# A nanobody against a hemerythrin-like domain

The surface this nanobody covers is mostly helical, with exposed hydrophobic side chains bordered by histidines and charged residues. It belongs to a hemerythrin-like domain-containing protein from a Gammaproteobacteria bacterium. Every structure and outcome here comes from computational prediction, and no binding was measured.

Target sequence: MAYFKWEADLDVYVEKMNDQHKHLIGLMETLYQVNESGSGKEAVIDAVKNLMDYVVIHFRDEEAHMEAINFHGVEAHKQIHQHLLDDLNKFAKDFVVGDEKKLSGEFMAFLSLWINVHIVAIDTKYSADD

Starting nanobody: EVQLVESGGGLVQAGGSLRLSCAASGFTGSILMSYWYRQAPGKEREWVAAIDPGDYEAYADSVKGRFTISRDNSKNTVYLQMNSLKPEDTAVYYCNVDILIGRYRSGDYWGQGTQVTVSS

Here is the predicted structure of the unmutated complex.
Amino acid sequence: MAYFKWEADLDVYVEKMNDQHKHLIGLMETLYQVNESGSGKEAVIDAVKNLMDYVVIHFRDEEAHMEAINFHGVEAHKQIHQHLLDDLNKFAKDFVVGDEKKLSGEFMAFLSLWINVHIVAIDTKYSADD
Amino acid sequence: EVQLVESGGGLVQAGGSLRLSCAASGFTGSILMSYWYRQAPGKEREWVAAIDPGDYEAYADSVKGRFTISRDNSKNTVYLQMNSLKPEDTAVYYCNVDILIGRYRSGDYWGQGTQVTVSS
Repeated sequence: MAYFKWEADLDVYVEKMNDQHKHLIGLMETLYQVNESGSGKEAVIDAVKNLMDYVVIHFRDEEAHMEAINFHGVEAHKQIHQHLLDDLNKFAKDFVVGDEKKLSGEFMAFLSLWINVHIVAIDTKYSADD
Repeated sequence: EVQLVESGGGLVQAGGSLRLSCAASGFTGSILMSYWYRQAPGKEREWVAAIDPGDYEAYADSVKGRFTISRDNSKNTVYLQMNSLKPEDTAVYYCNVDILIGRYRSGDYWGQGTQVTVSS
């Protein structure tokens, strides 16, 4: 069973954003599986890098969408996006420079919270305006 | 049934302070995002502040440095500490919370509002 899985309740009613959210969740699941399989620190770092690279693309595109539709909450959303990105970067940096061979349970809890905060609580608000 | 009870509004002199509270009850899930909005007479409702479950705070530029949002999970309560108040802060302040009701589903709930009046 997947630890991170797309479900219909994650629908924000914007096809491009749903597609990107599906890809993002897929990268999180890949990271989880690589981390749990004992594939080694380099494999985990690669999975984290793939996730971080896509988060940057996704946030850029999502913010552009919010601006294009004149979403009233764009400033709040951008600040929350920056905090989520800053935390992801901090977890990734600490892992790369540290001696740990796998990511912590705290990191996995952060990713789960990230889905709920980012998609469920925040992103559904821009679809209500659309 | 979910209830949000706002309190702490009132009349205050410019330069003064108020602390708003919004207590949420009537649910079994978790609060995800908590927000404060405000609406001055004849204006559209505008976002003021937000706080997430990790205690990350976000603020509108007009209140940054003067207002502080916080929360107490044990009481399901969100707060807005308003310092250095200005007449342009006069508005009805609304709390808004997202409460997780399924694995990936939330309900969006609003309070009835509390009046803040800042006199010069």

Numbering runs sequentially along each chain, not by an antibody scheme. At the start, the nanobody's CDR1 rests on target I80, V120, A121, I122 and K125. CDR2 follows the helix bearing Q79, H83 and D87, while CDR3 reaches the region around target D9 and also pairs with K125. Each mutant is made from the best design so far and compared with it.

1. We begin with I101R in CDR3, which is predicted to improve binding. Neither side chain keeps a steady contact with the target, so the direct contacts don't explain the gain. Elsewhere, binder Y35 gains a hydrogen bond to target H77, and binder Y56 and A58 settle against target I80 and A76. We carry R101 forward.

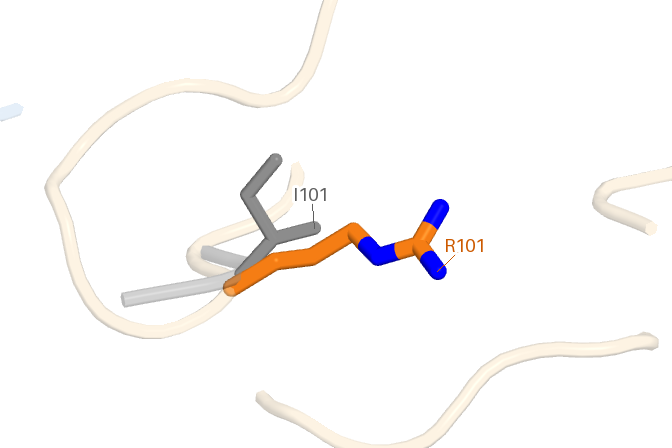
I101R, with the old binder laid onto the new pose: the old side chain is gray and the new one orange, while target residues, blue in the close-ups, are too distant to appear here. Here and below, any dashes link polar atoms that lie close in one sampled model; a bond that most other predictions lack is treated as absent in the text.

2. With L32M in CDR1, predicted binding is essentially unchanged. The leucine rests against target V120, whereas methionine only grazes it. New contacts elsewhere, including binder Y56 against target W114, may compensate. We keep leucine.

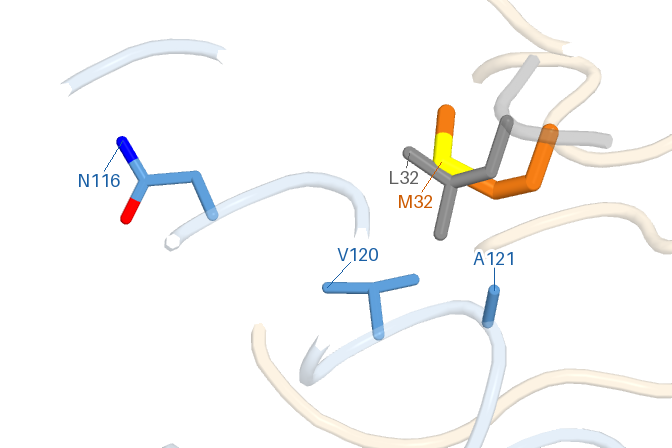
L32M beside target N116, V120 and A121.

3. Y35D and P53D together bring a large predicted loss. Binder Y35 hydrogen-bonds to target H77 and lies against K125; aspartate trades this for a salt bridge to K125. In CDR2, D53 scarcely reaches target V117, which the proline covered. A charge beside a hydrophobic patch is plausibly costly, though either mutation could be responsible.

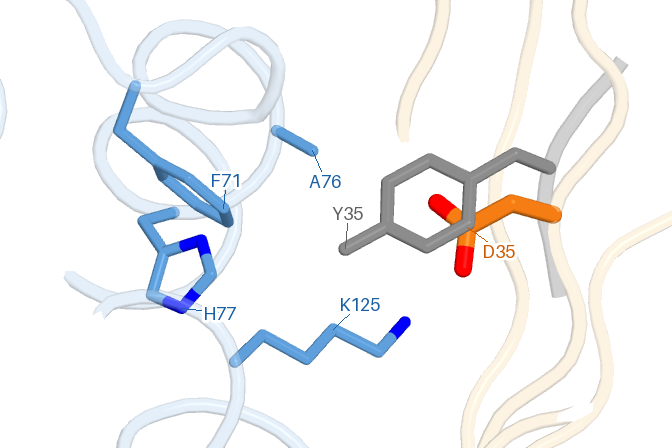
Y35D with target F71, A76, H77 and K125.

4. The CDR3 pair L100R and D108E is expected to make a stronger binder. E108 keeps the salt bridge to target K125 and, being one carbon longer, also touches and hydrogen-bonds to target H72. R100 gives up leucine's contact with target V120 and only brushes N116 and V117. The glutamate offers the more obvious explanation, but neither mutation is tested alone. Both carry forward.

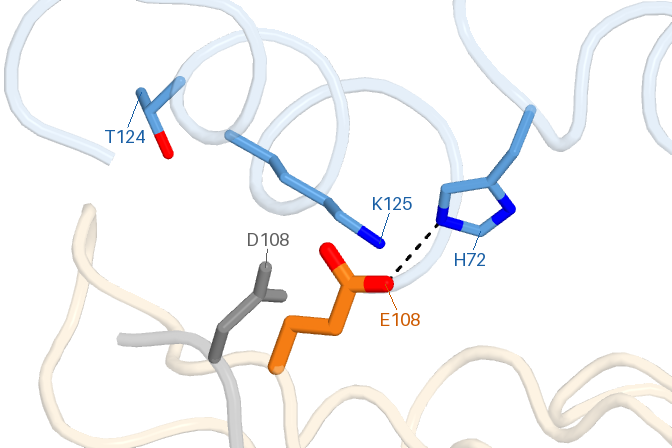
D108E with target H72, T124 and K125.

5. L32Y is predicted to bind worse. In the best design so far, L32 only skims target V117. Tyrosine lies against target A121, and the nanobody shifts its pose. Since methionine was tolerated, the bulky, rigid ring may be what fits poorly.

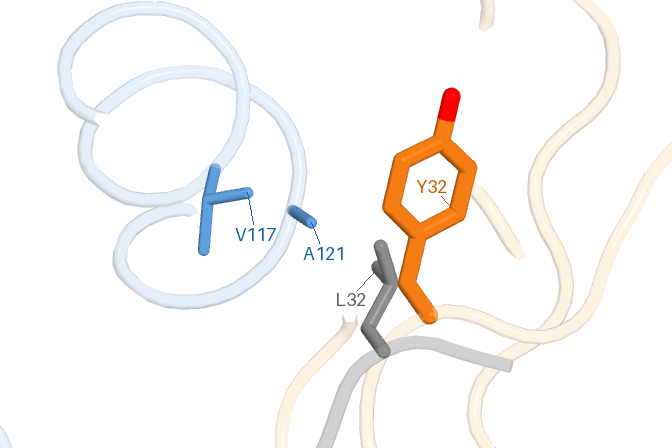
L32Y near target V117 and A121.

6. Combining Y35Q, E57S and R100W is predicted to impair binding severely. Binder Y35 now covers target H72, G73 and A76 and hydrogen-bonds to H77, and glutamine preserves almost none of this. S57 retains the backbone hydrogen bond to target H83, while W100 finds target D9 and V120. The pose moves, and binder Y37 loses its bond to the backbone of target H72. Losing the tyrosine at 35 is a likely, though unisolated, cause.

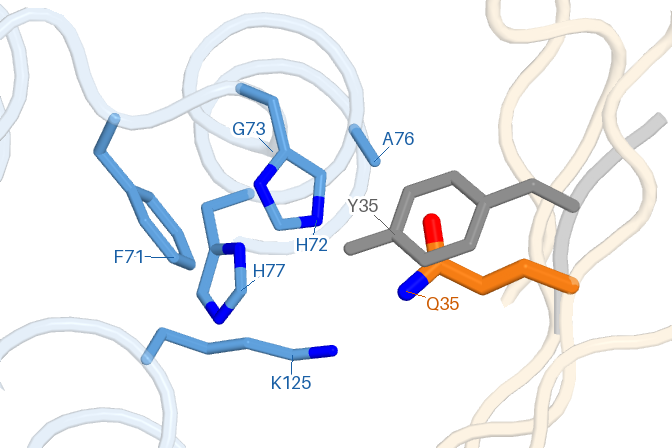
Y35Q with target F71, H72, G73, A76, H77 and K125.

7. For I51F with Y56T in CDR2, the predicted loss is large. Position 51 has no stable target contact with either residue. Binder Y56, however, spans target I80, H83, L84, D87 and W114 and hydrogen-bonds to D87. The short threonine reaches only I80 and H83, which probably matters, although F51 could also disturb the nanobody itself.

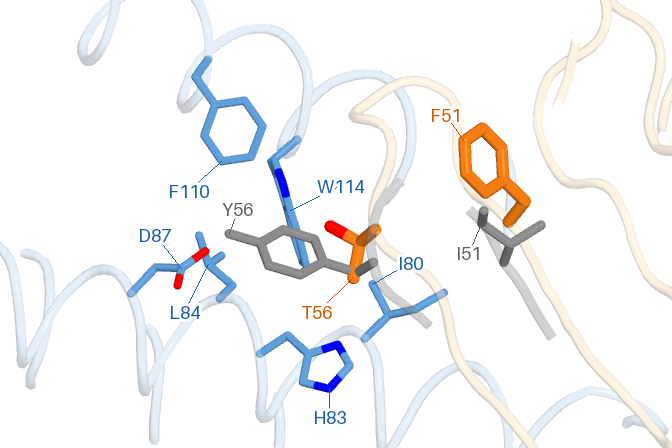
Y56T and I51F with target I80, H83, L84, D87, F110 and W114.

8. G54L, D98Q and R105P together give a predicted gain. Leucine fills space against target L113 and W114, which glycine hardly touched. Q98 exchanges a salt bridge to target K125 for hydrogen bonds to T124 and the backbone of A121. P105 rests on target Y13, where arginine had only brushed T124. As the pose shifts, binder R100 meets target V120, hydrogen-bonds to the backbone of D9 and forms a salt bridge with D123. We cannot divide the credit, and all three mutations carry forward.

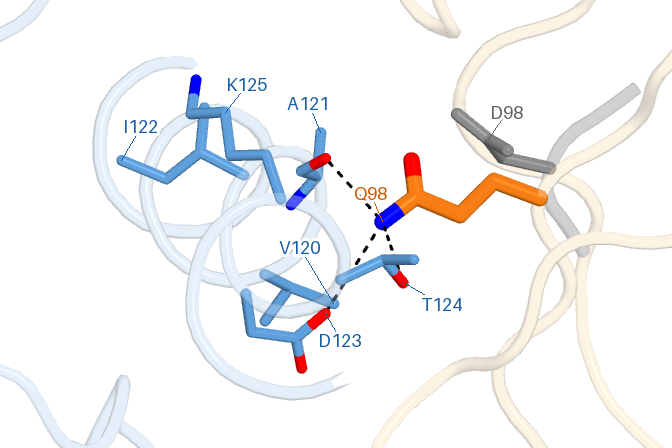
D98Q beside target residues V120 through K125.

9. A mutant with A50H and Y59L is expected to be a much weaker binder. Binder A50 sits just within reach of target A76, and the backbone of Y59 hydrogen-bonds to target Q79. Histidine might crowd that space, but the mutant has no reliable modelled pose, so we cannot trace its contacts.

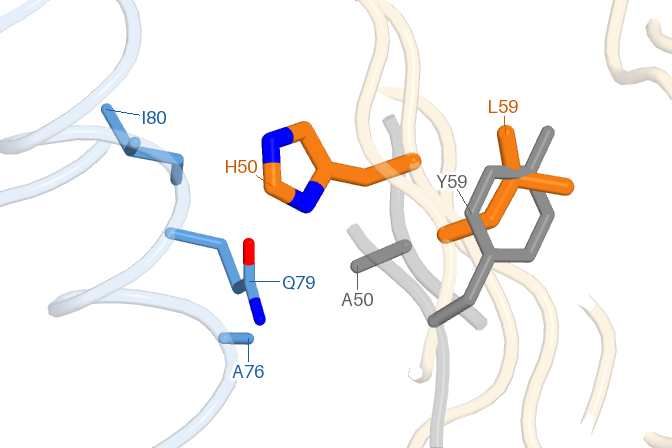
A50H and Y59L with target A76, Q79 and I80.

10. Y56M on its own is predicted to impair binding. Methionine keeps target I80 and reaches F110, but loses H83, L84 and the hydrogen bond to D87. Hydrophobicity alone seems insufficient here: tyrosine supplies both a broad ring and a hydroxyl for the carboxylate.

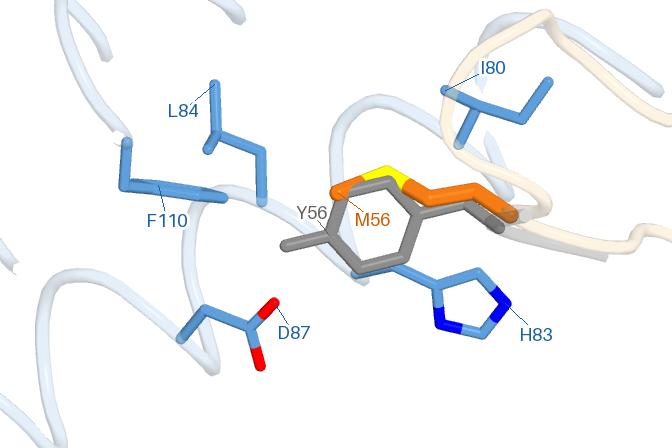
Y56M with target I80, H83, L84, D87 and F110.

11. Next come Y56E, A58S and R100D, predicted to bind far worse. E56 retains only target H83 and brings a negative charge close to D87, tyrosine's former partner. S58 gains a hydrogen bond to target H83 but leaves A76. D100 loses arginine's contacts with target D9, V120 and D123, and the pose shifts. Both new acids plausibly suit these acidic surroundings poorly.

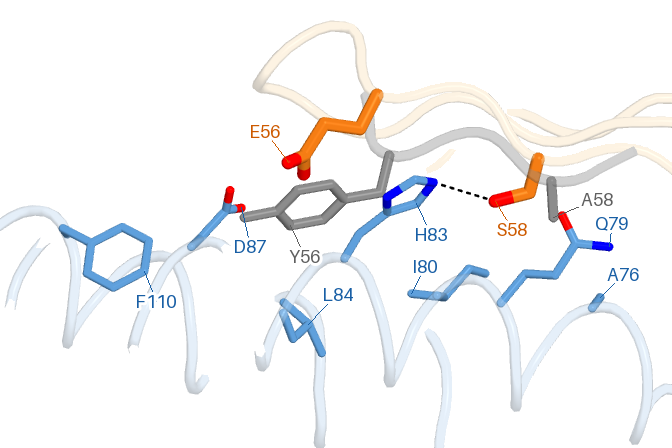
Y56E and A58S with target A76, Q79, I80, H83, L84, D87 and F110.

12. Pairing D52G with R100L produces a large predicted loss. Glycine gives up most of aspartate's contact with target I80. Leucine still covers target V120, but cannot form arginine's salt bridge to D123 or its hydrogen bond to the backbone of D9. Binder S106 also loses hydrogen bonds to target D123 and T124, suggesting a wider loosening of CDR3.

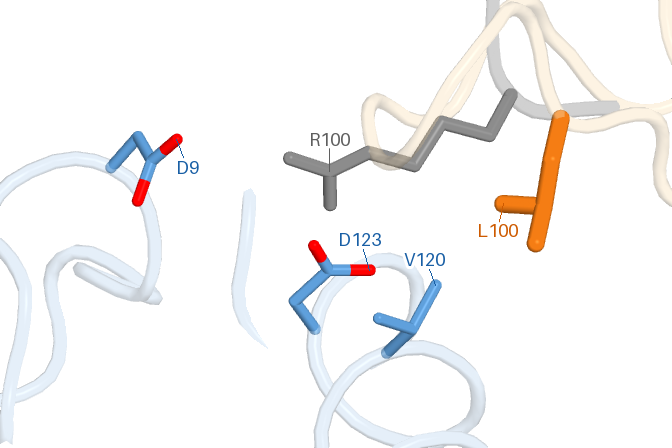
R100L with target D9, V120 and D123.

13. D52R, E57T and Y59D, all in CDR2, are predicted to impair binding heavily. The original residues touch target I80 and make backbone hydrogen bonds to H83 and Q79, respectively. No dependable pose emerges for the mutant, leaving the cause unresolved.

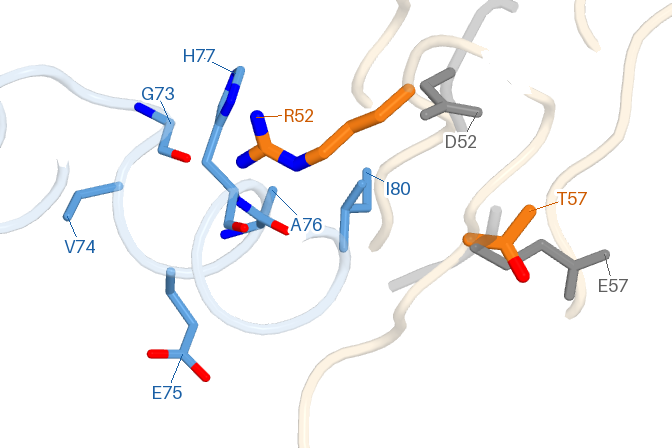
D52R and E57T, with the mutant laid onto the earlier design's pose, beside target G73 through H77 and I80.

14. With L54Y, E57L and R103L, we expect a much weaker binder. Y54 keeps target L113 but swaps W114 for V117, and L57 preserves the backbone bond to target H83. L103 still touches target D9 and gains a backbone hydrogen bond to Y13, but arginine's salt bridge to D9 is gone. That lost charge pair and the altered fit at 54 are both plausible causes.

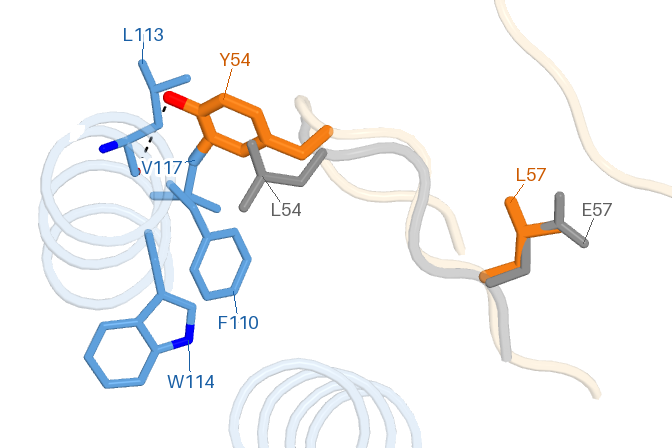
L54Y and E57L with target F110, L113, W114 and V117.

15. The combination of L32I, A58E and R100E is predicted to bind much worse. Isoleucine touches target V120 and A121 just as leucine does. E58 leaves target A76 for I80 and H83, hydrogen-bonding to the histidine, while binder Y56 loses its packing against target I80 and D87. E100 forfeits arginine's bonds to target D9 and D123. Charge reversal and crowding of CDR2 may both contribute.

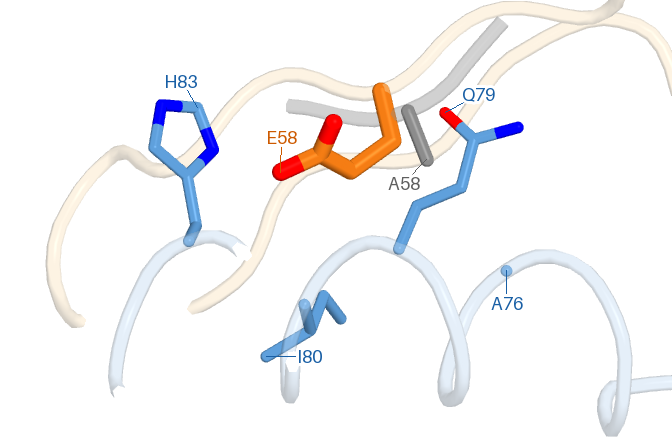
A58E with target A76, Q79, I80 and H83.

16. D52G alone gives a predicted loss. Contact with target I80 again fades, and binder S106 loses its hydrogen bonds to target T124, although binder E108 gains one. The loss is smaller than in mutant 12, which suggests that R100L did additional harm there.

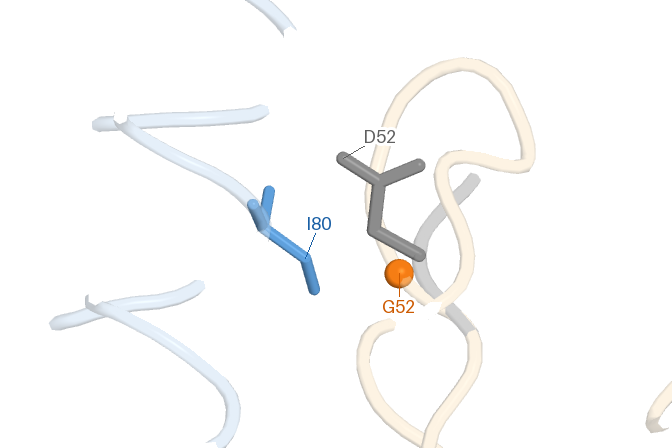
D52G beside target I80.

The best design overall is mutant 8, carrying G54L, D98Q, L100R, I101R, R105P and D108E. It is predicted to bind far better than the starting nanobody, and its modelled interface is confident.

Final nanobody: EVQLVESGGGLVQAGGSLRLSCAASGFTGSILMSYWYRQAPGKEREWVAAIDPLDYEAYADSVKGRFTISRDNSKNTVYLQMNSLKPEDTAVYYCNVQIRRGRYPSGEYWGQGTQVTVSS

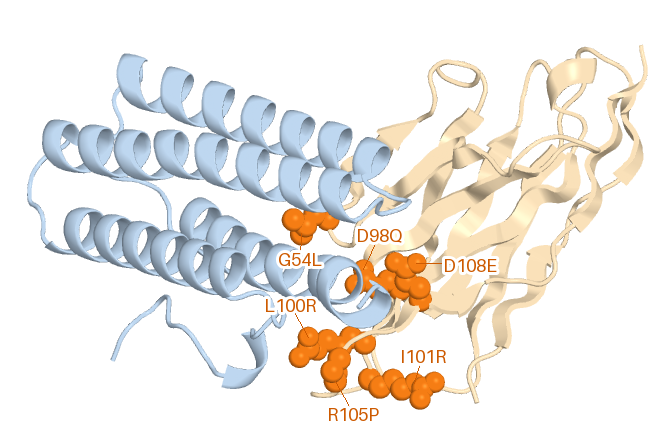
The whole final complex, with the target pale blue, the binder pale orange and the side chains that differ from the start as orange spheres.

So what does this target want? Along its central helix, the predictions favor tyrosine at binder position 56, covering target I80, H83 and L84 and hydrogen-bonding to D87, and aspartate over glycine at 52. Single mutations support both choices. With less direct evidence, they favor tyrosine at 35 against target H72 through H77, and proline at 53 and leucine at 54 over target L113, W114 and V117. Small residues at 50 and 58 appear to suit the region where the backbone of 57 and 59 meets the helix. Position 32 accepts leucine or methionine.

In CDR3, the predictions favor arginines at 100 and 103 facing target D123 and D9, plus one at 101 with no steady partner. Glutamine at 98, proline at 105 and glutamate at 108 complete the interface at target T124, Y13 and H72, though each arrived alongside other mutations. The predictions argue against acids at 56 and 100, a charge beside the hydrophobic patch at 53, a ring at 32, and replacing either tyrosine at 35 or 56 with a smaller side chain.